Scientist: The target is an (S)-ureidoglycine aminohydrolase cupin domain-containing protein from a Gammaproteobacteria bacterium. The site spans loops, strands and a little helix, and the binder is an antibody Fv, numbered sequentially along each chain.

Target: MHSKSRLTIVFLCAGLLSPTIADNQNLKTVLPAKISKDDSTGMIFHREDMTATTHSDGHQTEDVTTMLSSDGKFSSGMYRSGKTRLEISRPYGVNEFMYFLSGSITLTSSDGSVMTVHAGEAVTIPKEWTGIFDTDGYEKIWVIHSSDE

Starting design: VH: DVQLQESGPSLVKPSQTLSLTCSVTGDSSKINALSWIRKFPGNRLEYMGFVTLNGYTYYNPSLKSRISITRDTSKNQYYLDLNSVTTEDTATYYCANLSNGYWGQGTLVTVSA VL: DIVLTQSPATLSVTPGNSVSLSCRASQSISNKLHWYQQKSHESPRLLIKYANQLESGIPSRFSGSGSGTDFTLSINSVETEDFGMYFCQQRFDLPRTFGGGTKLEIK

Here is the predicted structure of the unmutated complex.
Amino acid sequence: MHSKSRLTIVFLCAGLLSPTIADNQNLKTVLPAKISKDDSTGMIFHREDMTATTHSDGHQTEDVTTMLSSDGKFSSGMYRSGKTRLEISRPYGVNEFMYFLSGSITLTSSDGSVMTVHAGEAVTIPKEWTGIFDTDGYEKIWVIHSSDE
Amino acid sequence: DVQLQESGPSLVKPSQTLSLTCSVTGDSSKINALSWIRKFPGNRLEYMGFVTLNGYTYYNPSLKSRISITRDTSKNQYYLDLNSVTTEDTATYYCANLSNGYWGQGTLVTVSA
Amino acid sequence: DIVLTQSPATLSVTPGNSVSLSCRASQSISNKLHWYQQKSHESPRLLIKYANQLESGIPSRFSGSGSGTDFTLSINSVETEDFGMYFCQQRFDLPRTFGGGTKLEIK
């Protein structure tokens, strides 16, 4: 089966989910992946493997996946985003931990509750979450667990 | 100071596999990923792909079924395999880290019957 | 793939004069454009990162400008060691792509 779904929508993180792990020879050794102090200042976005995207609403993102497990279900990295407002009308689909290095986000859950997460704070979004994600821009460290692949 | 150096055969027959090695010497602390690029006759450059230290790979879709990029972290070496070559694969092959401007010297590989 | 179109293909100049080289992208790439110099039988040499950031060790007569789709490399008072090929390279998306180059030659 071809991995046509590799552009799985990861809301708030446009990381590449894992078409390259299908080769067992690429699974022999996975080394620890550090996010250094310099990386966390934004230097990580200068790496060879950084991917930038201009989204349909015009906002721009930069994405570096520092670790992707061999089964594709656990990943981590850094991400930064310009201003955007996303309506999450179907379940988020992954469990995502986010630690904000700069900027902020406001989450309006479907029950009407509102939470703002600022730099120096973290939030975990469960896979079932629906609501509105609103930001003027941010930079985060993220961890994603996907129970479905 | 970082030095990148390509090695491998300069002549490969059609349908065979082109195999190249990139050796990294000096301070490799800034190299989190290593890319392969080739320059065709006529100066057209093509990005082939990368491998990260953690083994994550990207391959240009134009080469996807034929290309493999691997590494051996204990030897500080990176490898390019390109299967089923034709004369259109004749090029100078470089290993590089484009983000820091590190390039090998390049190695010309001719594919000829 | 993002296409980078460089012009002119060849630029003849007398040493001491100034030149500008153009690179145009097929879509916006923000500031994610690098400039390289390559002389005969040498590896490419990084000159400018991110449209306008001069790389350490590159003479100040080199400068870059632009964003989005239109980018310019400028060389003030060209010196004889500046002759060779110049290409742009985008790092906005994968695959990375390169311009076709501008050859800078003595008039």

Colleague: The structures are modeled, so every effect on binding is a prediction, not a measurement.

Scientist: VH F50, in CDR-H2, rests against target D49. With F50Y, would you expect a stronger or weaker binder?

Colleague: Much weaker, by prediction. No reliable pose emerges, so the tyrosine's contacts are unknown. It adds only a hydroxyl, which may lack room or a hydrogen-bond partner.

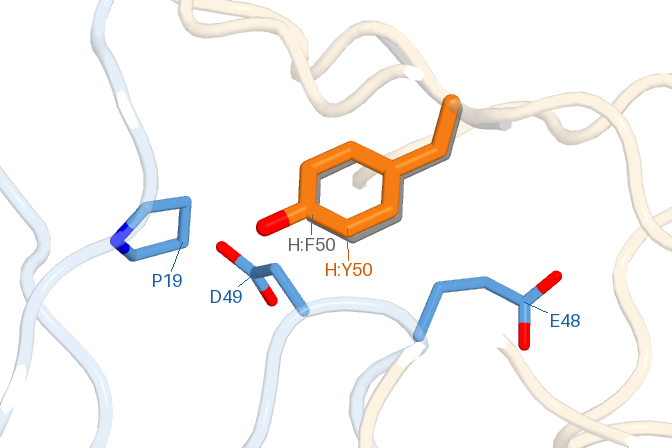
VH F50Y near target P19, E48 and D49, with the old side chain gray, the new one orange and target residues blue. Here and below, any dashes link polar atoms that lie close in one sampled model; the text goes by what most predictions agree on, which may be fewer bonds.

Scientist: True or false: VH F50M, replacing that same ring beside target D49, strengthens binding.

Colleague: False; predicted binding gets weaker, and the antibody's placement is uncertain. Methionine is hydrophobic too, but its long, flexible chain may be costly to hold in place.

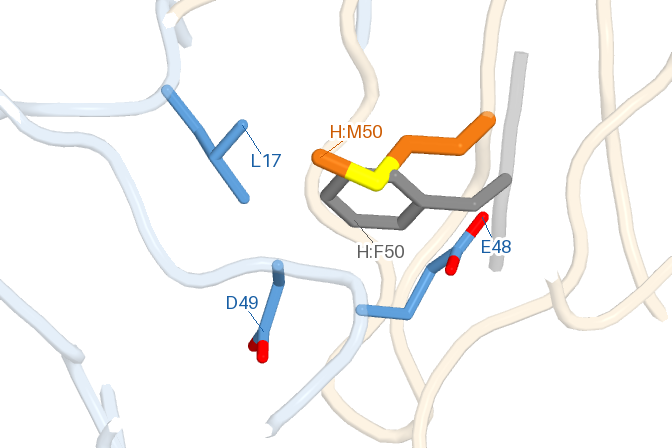
VH F50M with target L17, E48 and D49.

Scientist: VH L98, in CDR-H3, lies against target E48 and hydrogen-bonds to it through its own backbone. With L98R, would binding suffer?

Colleague: Yes, it is predicted to suffer badly. A positive charge looks attractive beside a glutamate, yet no convincing complex forms. Perhaps arginine is too long to fit while preserving that backbone bond.

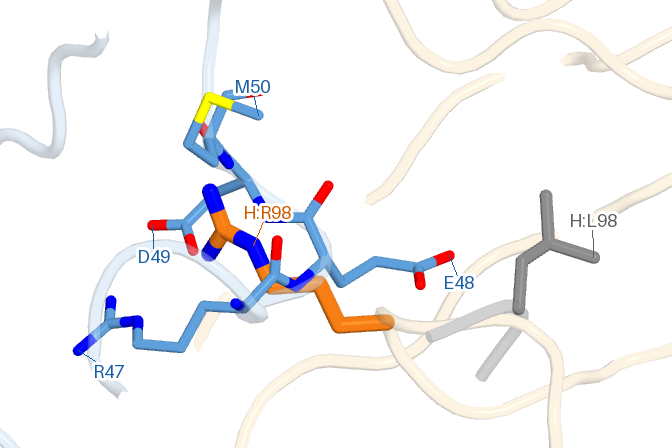
VH L98R laid onto the earlier design's pose, with target R47, E48, D49 and M50.

Scientist: VH A33, in CDR-H1, also touches target E48. Does the A33L variant lose or gain affinity?

Colleague: It loses a great deal of predicted affinity. There is no dependable pose to inspect, but I suspect a space that suits alanine's methyl group cannot hold leucine.

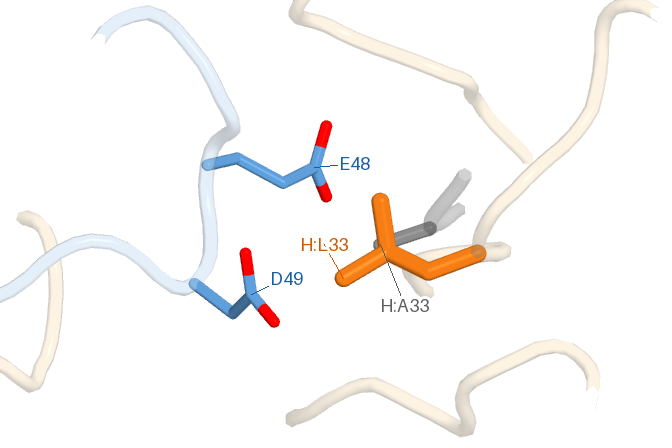
VH A33L beside target E48 and D49.

Scientist: VH Y56, in CDR-H2, leans on target L68. Weaker or stronger: the binder with Y56D?

Colleague: Far weaker in the prediction, with its binding arrangement unresolved. Putting a charge against a hydrophobic leucine probably means shedding water for little return.

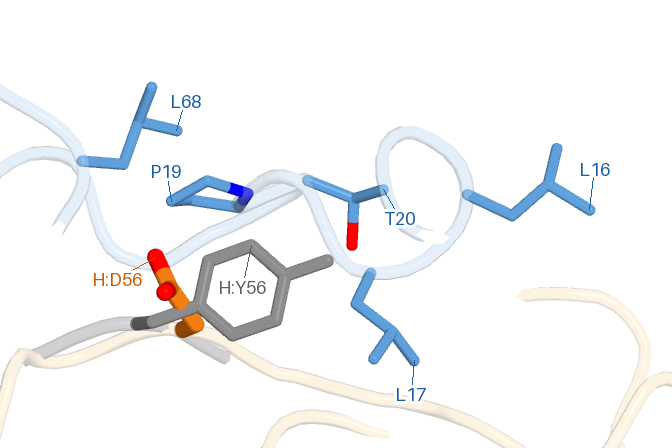
VH Y56D with target L16, L17, P19, T20 and L68.

Scientist: VH A96, at the base of CDR-H3, only grazes target E48. With A96L, does the binder become less sticky?

Colleague: Yes, it is predicted to be much less sticky, and the model cannot place it with confidence. So faint a contact doesn't explain that; the extra bulk might disturb the antibody's own packing beneath the loop.

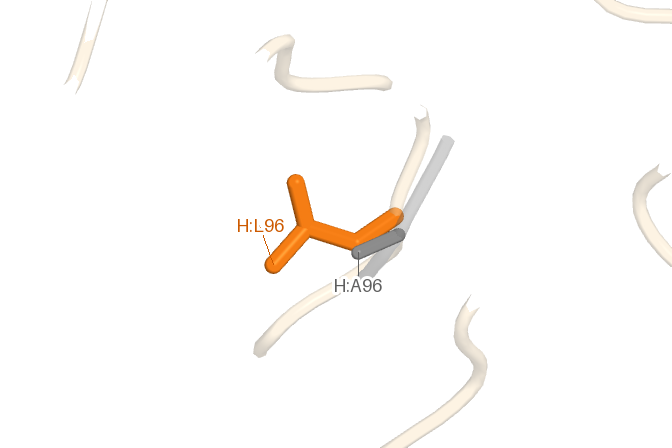
VH A96L, with no target residue close enough to be drawn.

Scientist: VH N54, in CDR-H2, hydrogen-bonds to the backbone of target T66. Would you call N54D a stronger or weaker binder?

Colleague: Much weaker, as computed, and without a trustworthy pose. Asparagine can donate a hydrogen bond, whereas the similarly shaped aspartate ordinarily only accepts. If the partner is a backbone carbonyl, the mutation would turn attraction into repulsion.

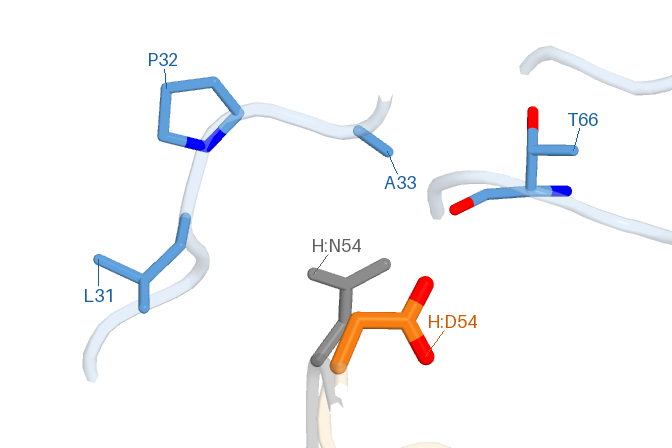
VH N54D among target L31, P32, A33 and T66.

Scientist: Back to the phenylalanine against target D49. True or false: VH F50L strengthens binding.

Colleague: True, predicted binding improves, and this variant replaces the starting sequence as the working design. The leucine contacts both target E48 and D49, while VL L94 gains contact with target T51. A compact, branched hydrophobe may seat this target loop better than a ring or a flexible methionine does.

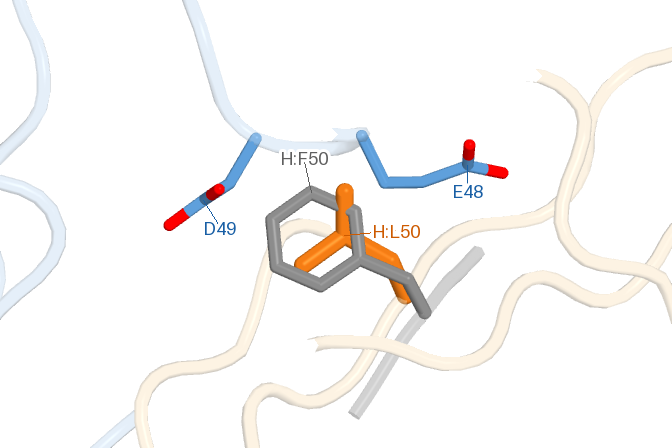
VH F50L beside target E48 and D49.

Scientist: VH L98 still has its packing and backbone hydrogen bond with target E48. If L98I is added, would binding suffer?

Colleague: No, it is expected to hold about steady. Isoleucine keeps the backbone bond but loses the packing, and the pose shifts. That adjustment may accommodate the different branching. With no clear gain, the working design keeps leucine.

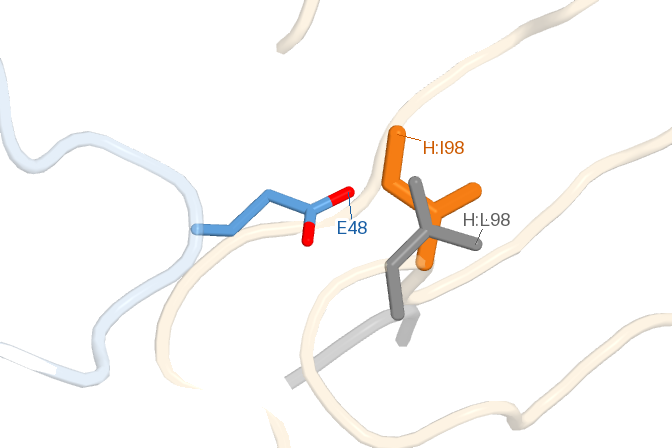
VH L98I next to target E48.

Scientist: VL R91, in CDR-L3, rests on target H46 and hydrogen-bonds to the target backbone at F45, H46 and R47. Does R91H lose or gain affinity relative to the working design?

Colleague: It gains predicted affinity, so it joins VH F50L. Histidine retains only the bond to the backbone of target R47. VH S99 also loses its bonds to the target backbone at H46 and E48, and VL Y50 loses its bond to target H46. These losses don't explain the improvement. Possibly a shorter, mostly neutral side chain is easier to bury near the target's positively charged R47.

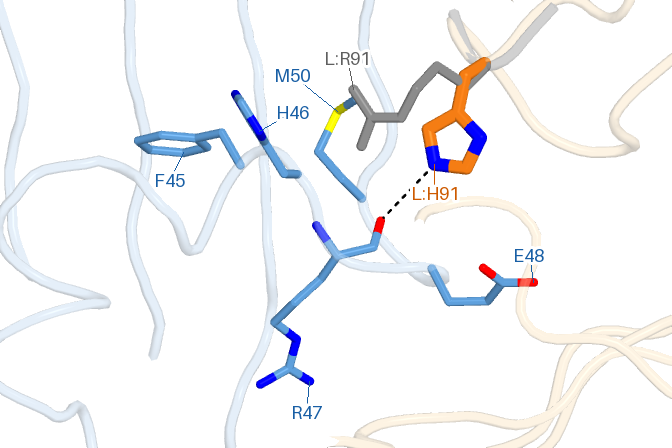
VL R91H with target F45, H46, R47, E48 and M50.

Scientist: VH S35, in CDR-H1, hydrogen-bonds to target E48. Weaker or stronger with S35K?

Colleague: Far weaker, the prediction says, even though lysine lies against target E48 and forms a salt bridge with it. Several binder residues already surround that glutamate, so crowding and the cost of burying lysine may outweigh the charge pairing.

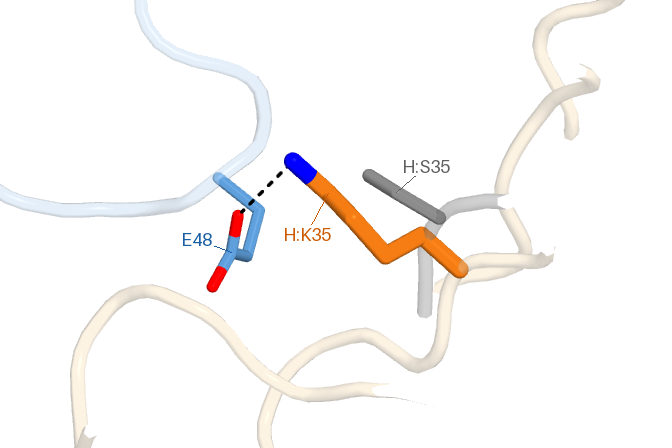
VH S35K next to target E48.

Scientist: VL F92, in CDR-L3, now touches target A52, T53 and Q60, with a backbone-to-backbone hydrogen bond to that alanine. Does F92L make the binder less sticky?

Colleague: Yes, its modeled grip is far weaker. Leucine preserves the bond and packing with target A52 but loses target T53 and Q60. A new contact between VL H91 and target E48 doesn't compensate. The broad ring probably covers this strand in a way leucine cannot.

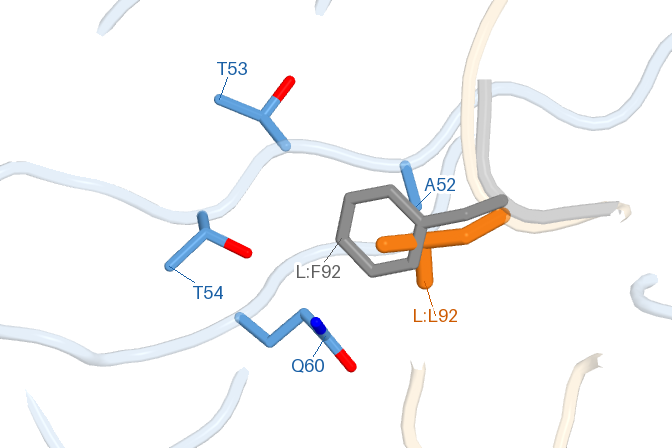
VL F92L with target A52, T53, T54 and Q60.

Scientist: VH Y56 still sits against target L68. Would Y56N give a stronger or weaker binder?

Colleague: Stronger, by prediction, and the working design takes it on. Asparagine stays against target L68 and adds a hydrogen bond to its backbone, while VH N54 gains contact with target A33. Aspartate fares poorly here, albeit in the starting design, which suggests that the neutral, hydrogen-donating amide matters more than simply being small.

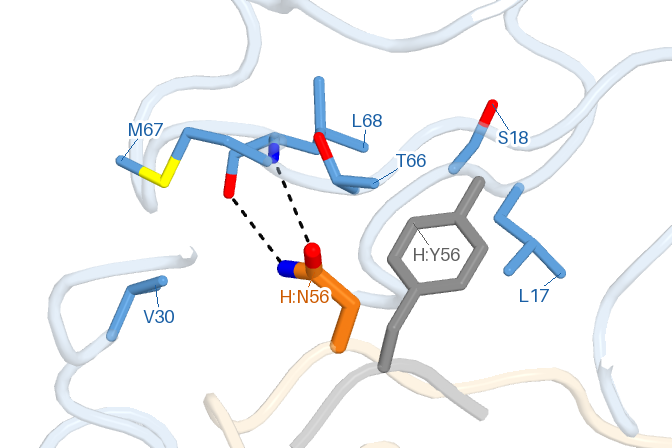
VH Y56N with target L17, S18, V30, T66, M67 and L68.

Scientist: In this working design, VL F92 contacts target A52 and T53 and keeps its backbone bond. True or false: F92R strengthens binding.

Colleague: False; computed binding gets much weaker. Arginine holds the backbone bond and packing at target A52 but loses target T53. VL Y50 regains its hydrogen bond to target H46, while VL K32 loses its packing against target E62. Leucine and arginine both give up target T53, pointing again to the value of a flat ring.

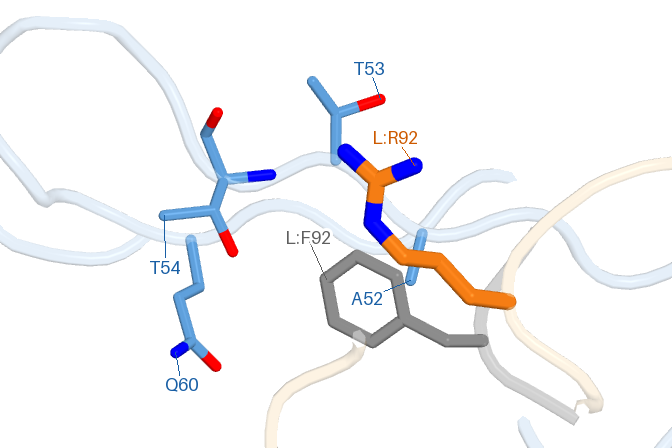
VL F92R with target A52, T53, T54 and Q60.

Scientist: VH L50 nestles against target E48 and D49. With L50G, would binding suffer?

Colleague: Yes, predicted binding suffers, so leucine stays. Glycine makes no consistent contact with the target. Removing the side chain likely leaves a gap where leucine supports the target loop.

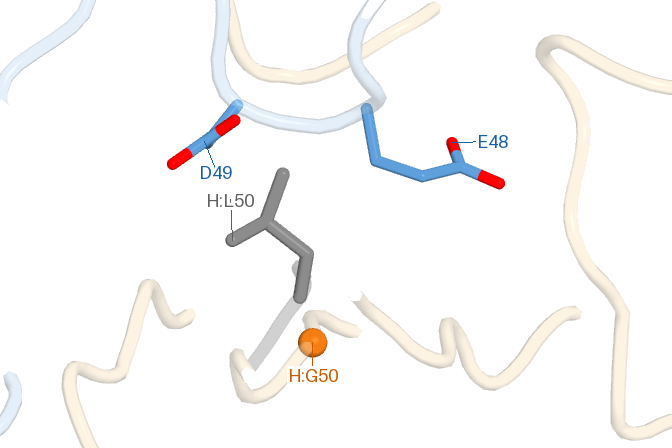
VH L50G beside target E48 and D49.

Scientist: Which design comes out best overall?

Colleague: The one carrying VH F50L/Y56N and VL R91H. It is predicted to bind far better than the starting design, and its interface is modeled with confidence.

Final design: VH: DVQLQESGPSLVKPSQTLSLTCSVTGDSSKINALSWIRKFPGNRLEYMGLVTLNGNTYYNPSLKSRISITRDTSKNQYYLDLNSVTTEDTATYYCANLSNGYWGQGTLVTVSA VL: DIVLTQSPATLSVTPGNSVSLSCRASQSISNKLHWYQQKSHESPRLLIKYANQLESGIPSRFSGSGSGTDFTLSINSVETEDFGMYFCQQHFDLPRTFGGGTKLEIK

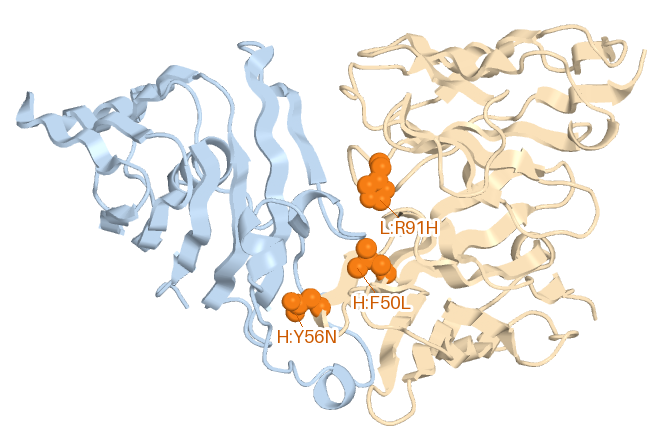
The whole final complex, with the target pale blue, the binder pale orange and side chains that differ from the start as orange spheres.

Scientist: What does this target want from a binder?

Colleague: The predictions favor a close fit around the target loop from R47 to M50, especially E48. That glutamate takes hydrogen bonds from VH S35, VH S99 and the backbone of VH L98, with VH A33 and L50 packed alongside. The preferred pattern is small side chains at VH 33, 35 and 96, a compact hydrophobic leucine at VH 50, and leucine or isoleucine at VH 98. VL H91 and R96 bond to the same loop's backbone, with histidine favored over arginine at VL 91.

Around that center, the predictions favor neutral amides at VH 54 and 56, bonding to the target backbone at L31, T66 and L68, and an aromatic ring at VL 92 over target A52 and T53. VL K32 adds a salt bridge to target E62, though no variant tests its worth.

They argue against bulk or long, positive side chains crowding target E48, aspartate at VH 54 or 56, stripping the side chain from VH 50, and giving up the ring at VL 92. At this site, fit appears to count for more in predicted binding than simply adding hydrogen bonds or pairing charges.